Nanobody variants against a DUF6968 domain-containing protein

Target, a DUF6968 domain-containing protein from Alphaproteobacteria: MAVSFVQRTFSVDGAEVTCRFFLPEPEQGGHFQCRYEIAWPEGSRFRKAYAVDEVQALLLAMQMAHAELLSERENNGRQVLWLDQRSLGLPIANSIRDLDPGSSF

Starting binder, a 123-residue nanobody (VHH): EVQLVESGGGLVQPGGSLTLSCAASGFTIEDNAMAWYRQAPGKKRELVAGITFADLPKYMDSVKGRFTISRDNAKNSVYLQMNSLRAEDTAVYYCATSLPPNFSDFGVDYNLWGQGTLVTVSS

In silico complex, binder last:
Amino acid sequence: MAVSFVQRTFSVDGAEVTCRFFLPEPEQGGHFQCRYEIAWPEGSRFRKAYAVDEVQALLLAMQMAHAELLSERENNGRQVLWLDQRSLGLPIANSIRDLDPGSSF
Amino acid sequence: EVQLVESGGGLVQPGGSLTLSCAASGFTIEDNAMAWYRQAPGKKRELVAGITFADLPKYMDSVKGRFTISRDNAKNSVYLQMNSLRAEDTAVYYCATSLPPNFSDFGVDYNLWGQGTLVTVSS
């Protein structure tokens, strides 16, 4: 099924960029994966996170999507917003928390 | 076989420069955070620099401004450019990551390590 489990739309230099997370699924070895898509204006990109359970896989996928969005801001100078604010409201990895200090997840 | 192989270490004078390389094989680094650690004789291993899969770097305070971590996913490699080297930078340098990817925040969670490359900074 091509329908996402949950999603969020960001503004990237004024363009709508939808990030879609798919239902976490089991994989070989008892681990789980969570696929996600960021629909960049230049083309959609798909990635997946791997984890020991469904919750961790989803959490990590959201952290990865957050990092990709912040990378566009930091490395490519793009304006990345959610609800007209710079904080993106996604879980954030500790190593990069300074790049979105308003994230509470 | 899954492995990380470091290279580029050597003997250098204070103030000199070296570039360390870490080549990954058996997996692609595209989805991994990658890190450089170092261990001097008689000391604990310490994080030197890390870079997320999304090309966002972090550095320990003592190397900030002197060292630069970078990644090249097409070459499946990570690099550490070390400038303005000091005697206290003398150590074995290790490349590390987590498999499966994206599960590690710090060295305790990293489970794949190279064998290391020795950097000696000496007059």

The starting site centred on a helical face of the target. From the binder's CDR2 loop, Phe53, Ala54 and Leu56 covered a surface including target Met64, Ala67, Leu70 and Ile96. Salt bridges joined binder Glu30 and Asp31 to target Arg47, and binder Lys58 to target Asp98. Numbering is sequential along each chain and follows no antibody scheme. All structures and binding changes were computed rather than measured. Each trial tested one binder mutation in the current lead, initially the starting sequence.

Trial 1 made Ala54→Tyr. The alanine lay against target Ala67 and Glu68, and its backbone hydrogen-bonded to target Ser71. The variant showed a large loss of predicted affinity. It could not be placed reliably on the target, so any reason is tentative, but the ring may not have fitted so close to the helix.

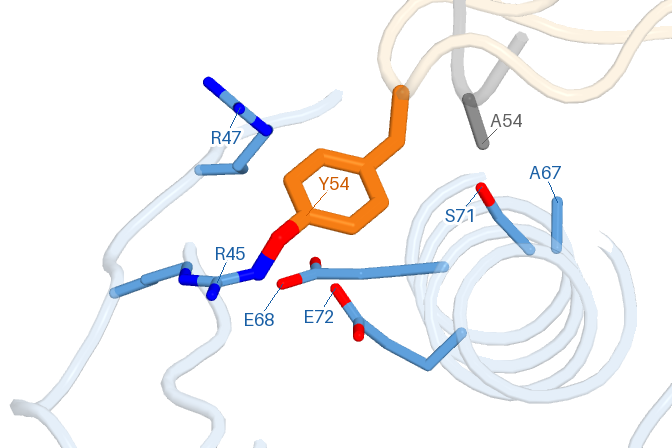
Ala54→Tyr, with the old side chain in gray, the new one in orange and target residues, including Ala67, Glu68 and Ser71, in blue. These views use one predicted model apiece and draw its polar contacts as dashes; the discussion ignores those that don't recur across predictions.

Trial 2 replaced the same helix-facing alanine through Ala54→Phe. Much weaker binding was computed, again without a dependable bound structure. Since phenylalanine lacks tyrosine's hydroxyl, bulk was the likelier problem in both.

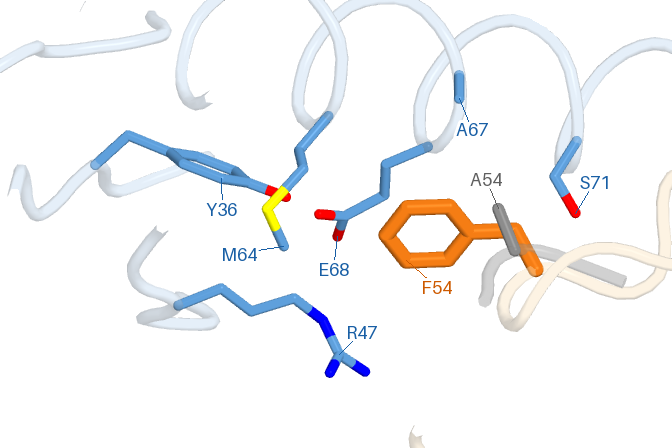
Ala54→Phe with target Arg47, Met64, Ala67, Glu68 and Ser71.

Trial 3 tested Lys58→Arg at the salt bridge to target Asp98. The variant was predicted to be the stronger binder and became the current lead. Arginine kept the bridge, hydrogen-bonded to the backbone of target Ser95 and touched target Ser95, Ile96 and Leu99. Its broad guanidinium group probably offered more surface and hydrogen-bond donors at the same charge.

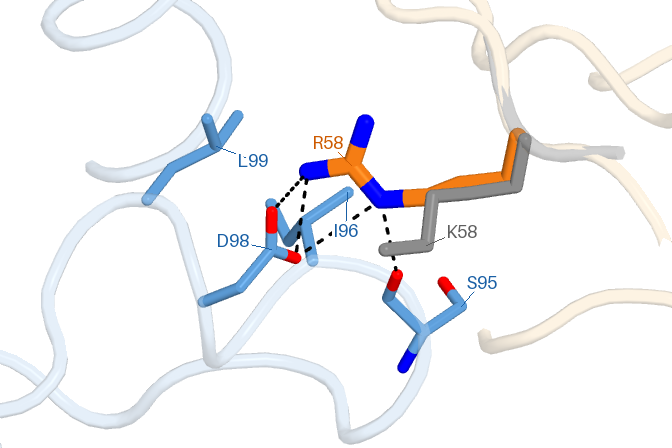
Lys58→Arg with target Ser95, Ile96, Asp98 and Leu99.

Trial 4, Arg58→Gln, exchanged the arginine spanning target Ser95 and Asp98. The mutation impaired modelled binding. Glutamine hydrogen-bonded to both residues but lost target Ile96 and Leu99, suggesting that a shorter, neutral side chain could not replace arginine's reach and salt bridge.

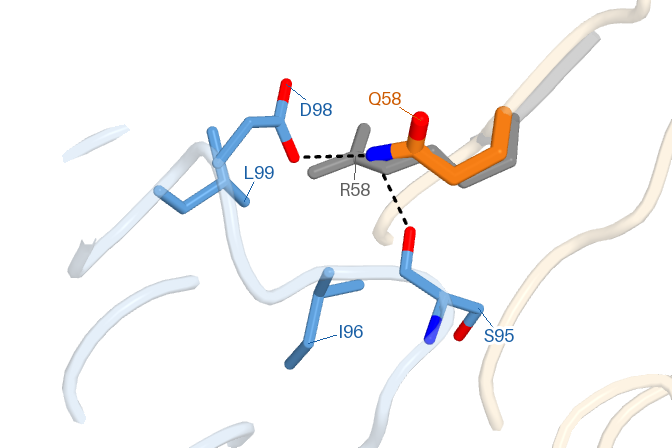
Arg58→Gln with target Ser95, Ile96, Asp98 and Leu99.

Trial 5 made Phe103→Pro in CDR3, where the ring rested on target Met64. Predicted binding was stronger, and the mutation was carried forward. Proline still touched Met64, and binder Ser104 gained a hydrogen bond to the backbone of target Gln63, although binder Arg58 released target Ser95 and Ile96. Proline restricts the backbone and may have favored a suitable loop shape.

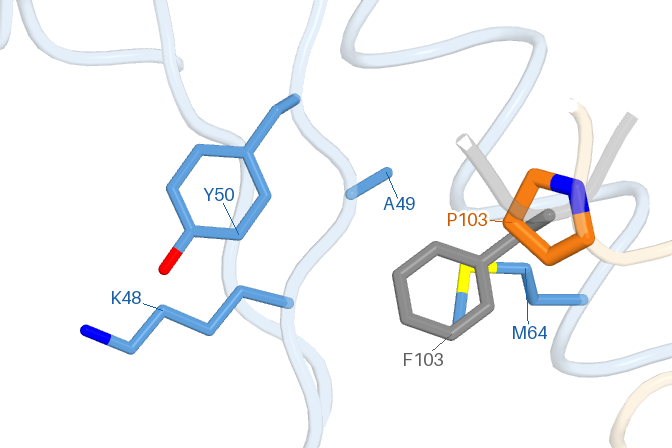
Phe103→Pro with target Lys48, Ala49, Tyr50 and Met64.

Trial 6 introduced Arg58→Ser where arginine still paired with target Asp98 and touched Leu99. This was expected to leave a far weaker binder. Serine only grazed target Ser95. As with glutamine, lost charge and reach were the likely causes, and here even a hydrogen bond to Asp98 was absent.

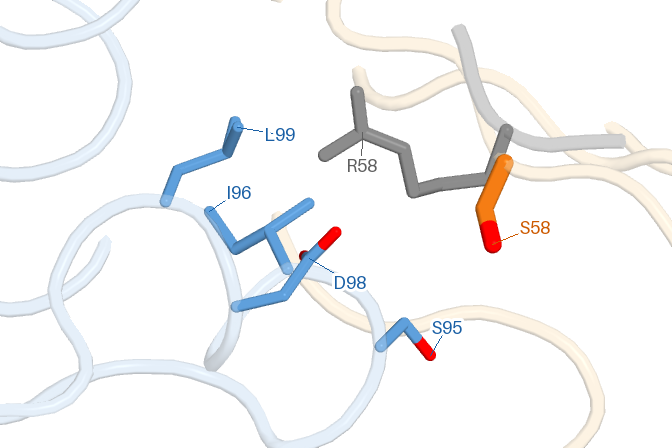
Arg58→Ser with target Ser95, Ile96, Asp98 and Leu99.

Trial 7 made Gly107→Asn at a CDR3 position without persistent target contact. Predicted affinity was about level, and glycine was retained. The asparagine backbone hydrogen-bonded to target Ser95, while binder Ser104 lost its bond to target Gln63, so the two changes may have cancelled.

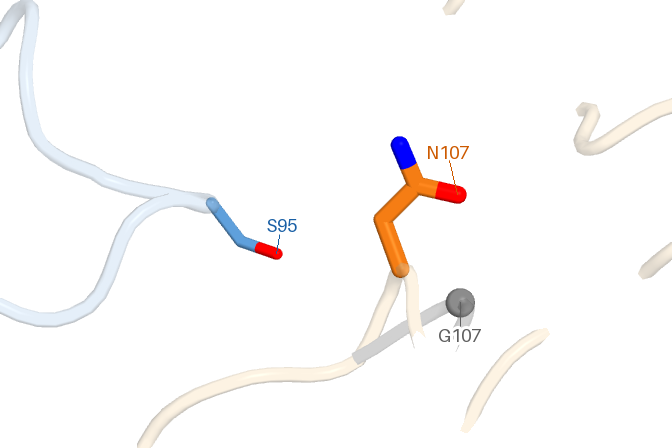
Gly107→Asn with target Ser95.

Trial 8 tested Ala54→Thr beside target Ala67 and Glu68. Weaker binding was computed. The threonine residue added hydrogen bonds to target Ala67 and Asn75, but binder Glu30 lost target Arg47 and binder Ser104 lost target Gln63. Even this modest enlargement may have shifted the binder at the expense of distant contacts.

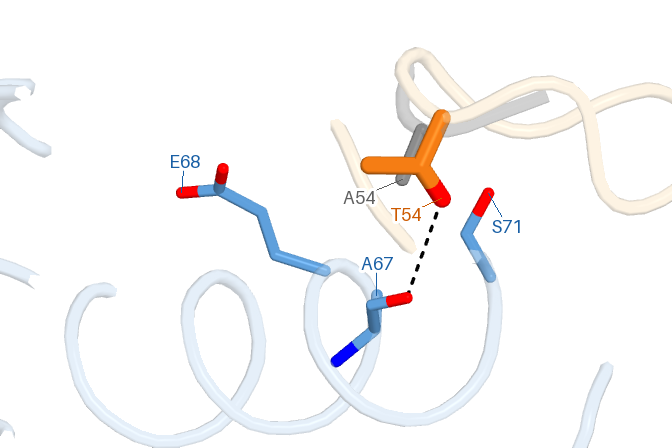
Ala54→Thr with target Ala67, Glu68 and Ser71.

Trial 9, Phe53→Gly, removed a ring seated against target Arg47, Met64 and Glu68. Versus the current lead, the variant was predicted to be much the weaker binder. Glycine scarcely reached Arg47, and the salt bridge from binder Glu30 disappeared. The ring probably supplied important buried surface against methionine and the nonpolar stems of the charged residues.

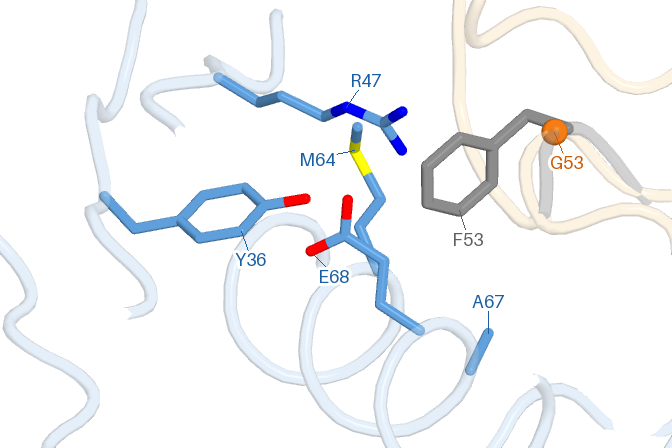
Phe53→Gly with target Tyr36, Arg47, Met64, Ala67 and Glu68.

Trial 10 made Leu56→Ile. The leucine nestled among target Ala67, Leu70, Ser71, Glu74, Ile96 and Leu99. The change reduced predicted binding. Isoleucine kept these partners except Glu74. Because the two residues are isomers, the difference probably came from shape, with branching next to the backbone fitting less well.

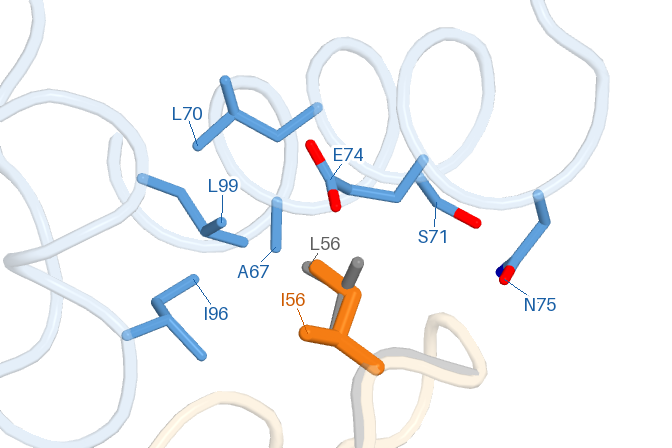
Leu56→Ile with target Ala67, Leu70, Ser71, Glu74, Ile96 and Leu99.

Trial 11 tested Phe106→Leu in CDR3, where phenylalanine leaned on target Ser95 and hydrogen-bonded to it through the backbone. Modelled binding was weaker. Leucine kept the contact without the bond, and binder Ser104 lost its bond to target Gln63, although binder Arg58 regained target Ser95 and Ile96. The ring may have helped position the loop.

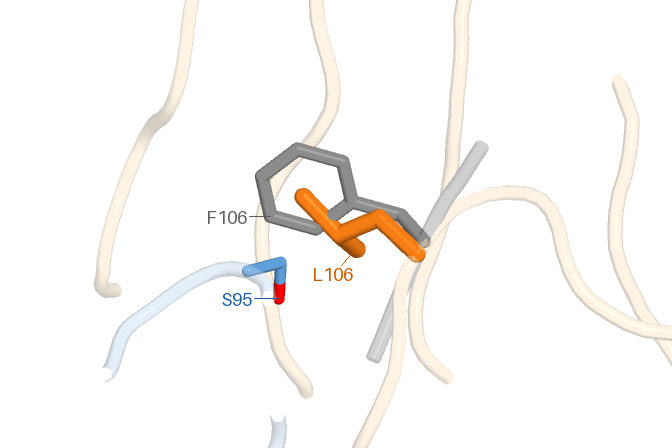
Phe106→Leu with target Ser95.

Trial 12, Glu30→Asp, shortened a CDR1 residue paired with target Arg47. The result was expected to be about an equally good binder, and glutamate stayed. Aspartate made only marginal contact with Arg47, so this salt bridge appeared dispensable, perhaps because binder Asp31 engaged the same arginine.

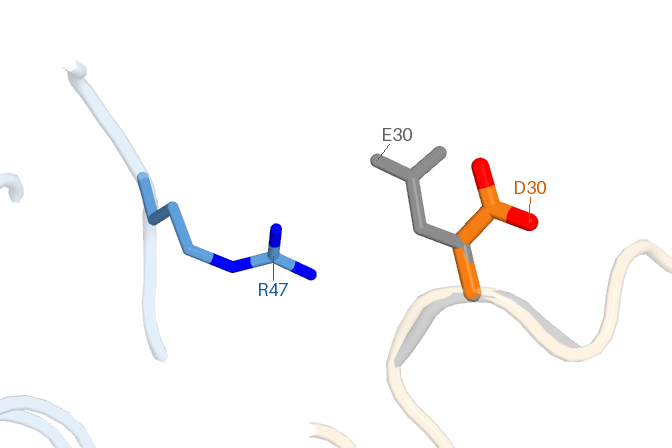
Glu30→Asp with target Arg47.

Trial 13 made Phe106→Gln at the contact with target Ser95. Predicted affinity fell sharply. Glutamine merely brushed target Asn94, while binder Ser104 and Asp105 parted from target Gln63 and Ala93, respectively. Together with the milder effect of leucine, this suggested that the loop depended on a large hydrophobic residue here.

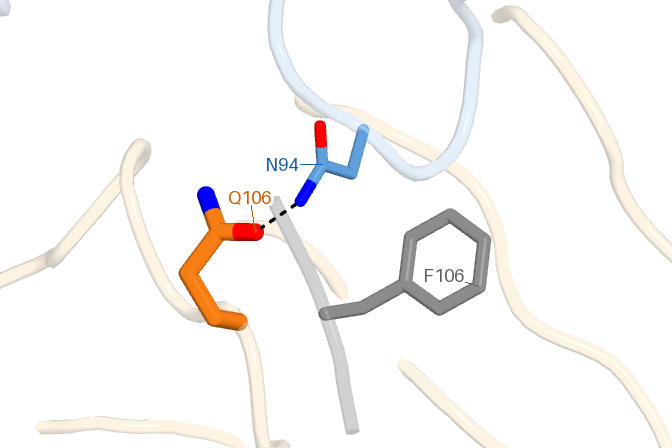
Phe106→Gln with target Asn94, the old binder overlaid on the new pose.

Trial 14 tested Pro101→Ile at a CDR3 position with no lasting target contact. Tighter binding was computed, and the variant became the current lead. Isoleucine reached target His31, Tyr50, Ala51 and Val52. Binder Pro100 also met His31, and binder Arg58 recovered target Ser95 and Ile96. Covering this largely nonpolar patch apparently outweighed the loss of interactions between binder Ala54, Pro103 and Ser104 and target Glu68, Met64 and Gln63, respectively.

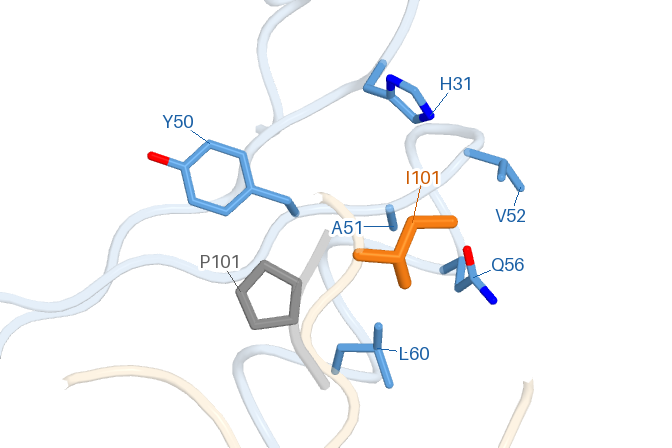
Pro101→Ile with target His31, Tyr50, Ala51 and Val52, the old binder overlaid on the new pose.

Trial 15, Pro100→Phe, replaced the proline now resting on target His31. The variant was predicted to bind far more weakly than the current lead. Phenylalanine found no stable partner, and binder Ile101 lost target His31, Tyr50 and Ala51. The proline had probably held its neighbor in place.

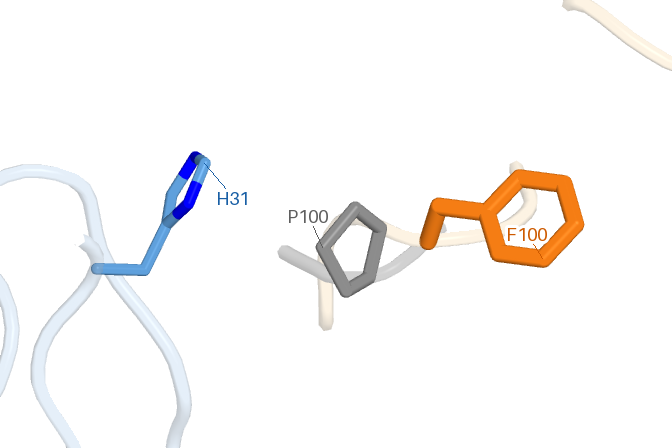
Pro100→Phe with target His31.

Trial 16 made Ala54→Glu, where alanine touched target Ala67 and bonded through its backbone to target Ser71. The mutation severely impaired modelled binding. Glutamate formed a salt bridge with target Arg47 but lay close to the like-charged target Glu68, and binder Ile101 lost target His31. Repulsion probably compounded the crowding inferred for the other replacements here.

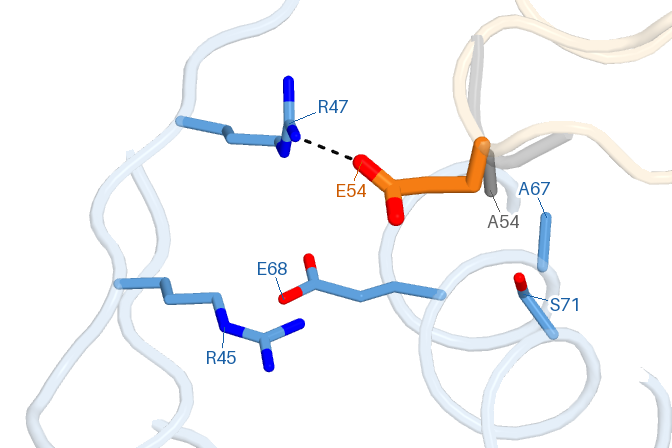
Ala54→Glu with target Arg47, Ala67, Glu68 and Ser71.

Trial 17 tested Ser104→Leu, where serine lightly contacted target Gln63, Met64 and Ala93. Predicted binding was about the same, and serine was kept. Leucine settled against these residues and target Ala67, but binder Phe106 lost its backbone hydrogen bond to target Ser95, possibly offsetting the added packing.

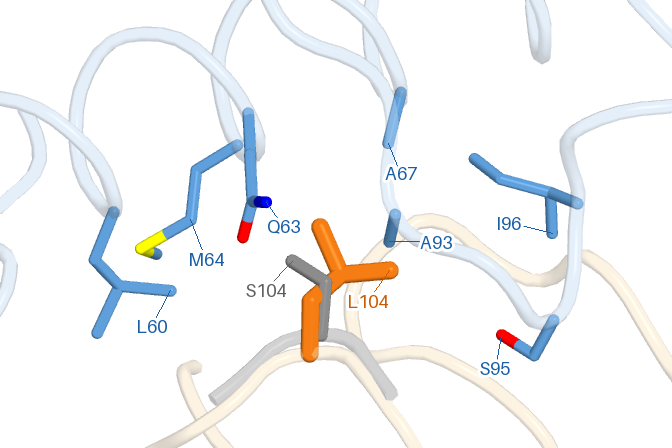
Ser104→Leu with target Gln63, Met64, Ala67 and Ala93.

Trial 18, Ser104→Arg, changed the same loosely engaged serine. This was expected to leave a much weaker binder. Arginine lay against target Leu60, and hydrogen bonds were lost from binder Asn102 to target Lys48 and from binder Phe106 to target Ser95. Since leucine was tolerated, a long, charged side chain on a nonpolar surface was the likely difficulty.

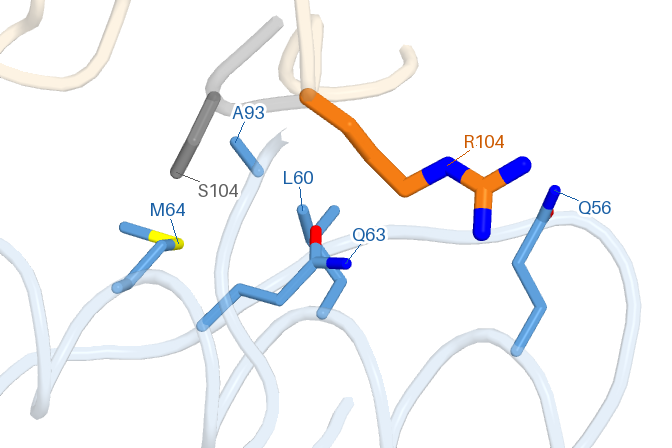
Ser104→Arg with target Leu60, Gln63, Met64 and Ala93.

Trial 19 made Ile101→Met at the patch formed by target His31, Tyr50, Ala51 and Val52. The variant lost predicted affinity. Methionine only skimmed Tyr50, and binder Pro100 separated from His31. Hydrophobicity alone seemed insufficient, with branched isoleucine fitting better than a flexible chain.

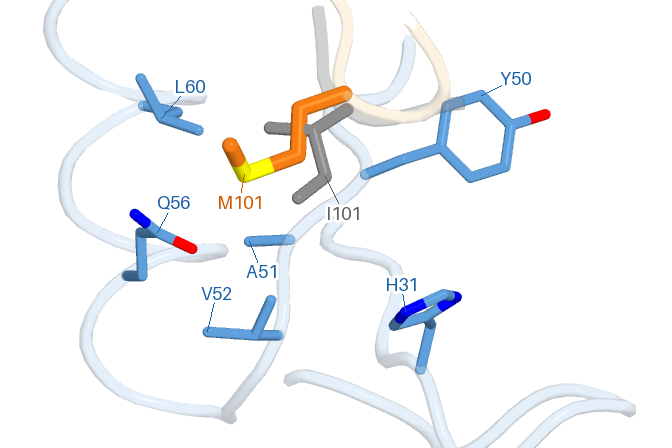
Ile101→Met with target His31, Tyr50, Ala51 and Val52.

The best design overall carried Lys58→Arg + Phe103→Pro + Pro101→Ile. It was predicted to bind far better than the starting nanobody, and its interface was modelled with confidence.

Final binder: EVQLVESGGGLVQPGGSLTLSCAASGFTIEDNAMAWYRQAPGKKRELVAGITFADLPRYMDSVKGRFTISRDNAKNSVYLQMNSLRAEDTAVYYCATSLPINPSDFGVDYNLWGQGTLVTVSS

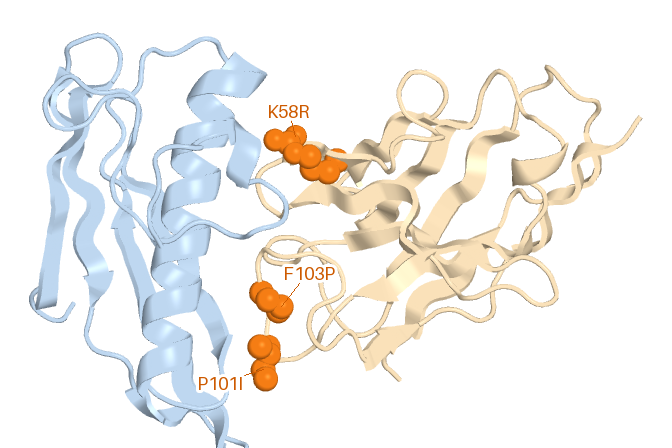
The final complex, with the target in pale blue, the binder in pale orange and side chains differing from the start as orange spheres.

In the binder's CDR2, the predictions favored a ring at 53 against target Arg47 and Met64, a small alanine at 54, leucine at 56 between the target helices, and arginine at 58 paired with target Asp98. In CDR3 they favored prolines at 100 and 103, isoleucine at 101 on the patch around target Tyr50, and phenylalanine at 106 beside target Ser95. Binder Asp31, Asp55, Asn102 and Asp105 made polar contacts but were never varied, while positions 30, 104 and 107 each tolerated a substitution. The predictions argued against enlarging binder position 54, removing the rings at 53 or 106, placing shorter neutral residues at 58, and using isoleucine at 56, phenylalanine at 100, methionine at 101 or arginine at 104.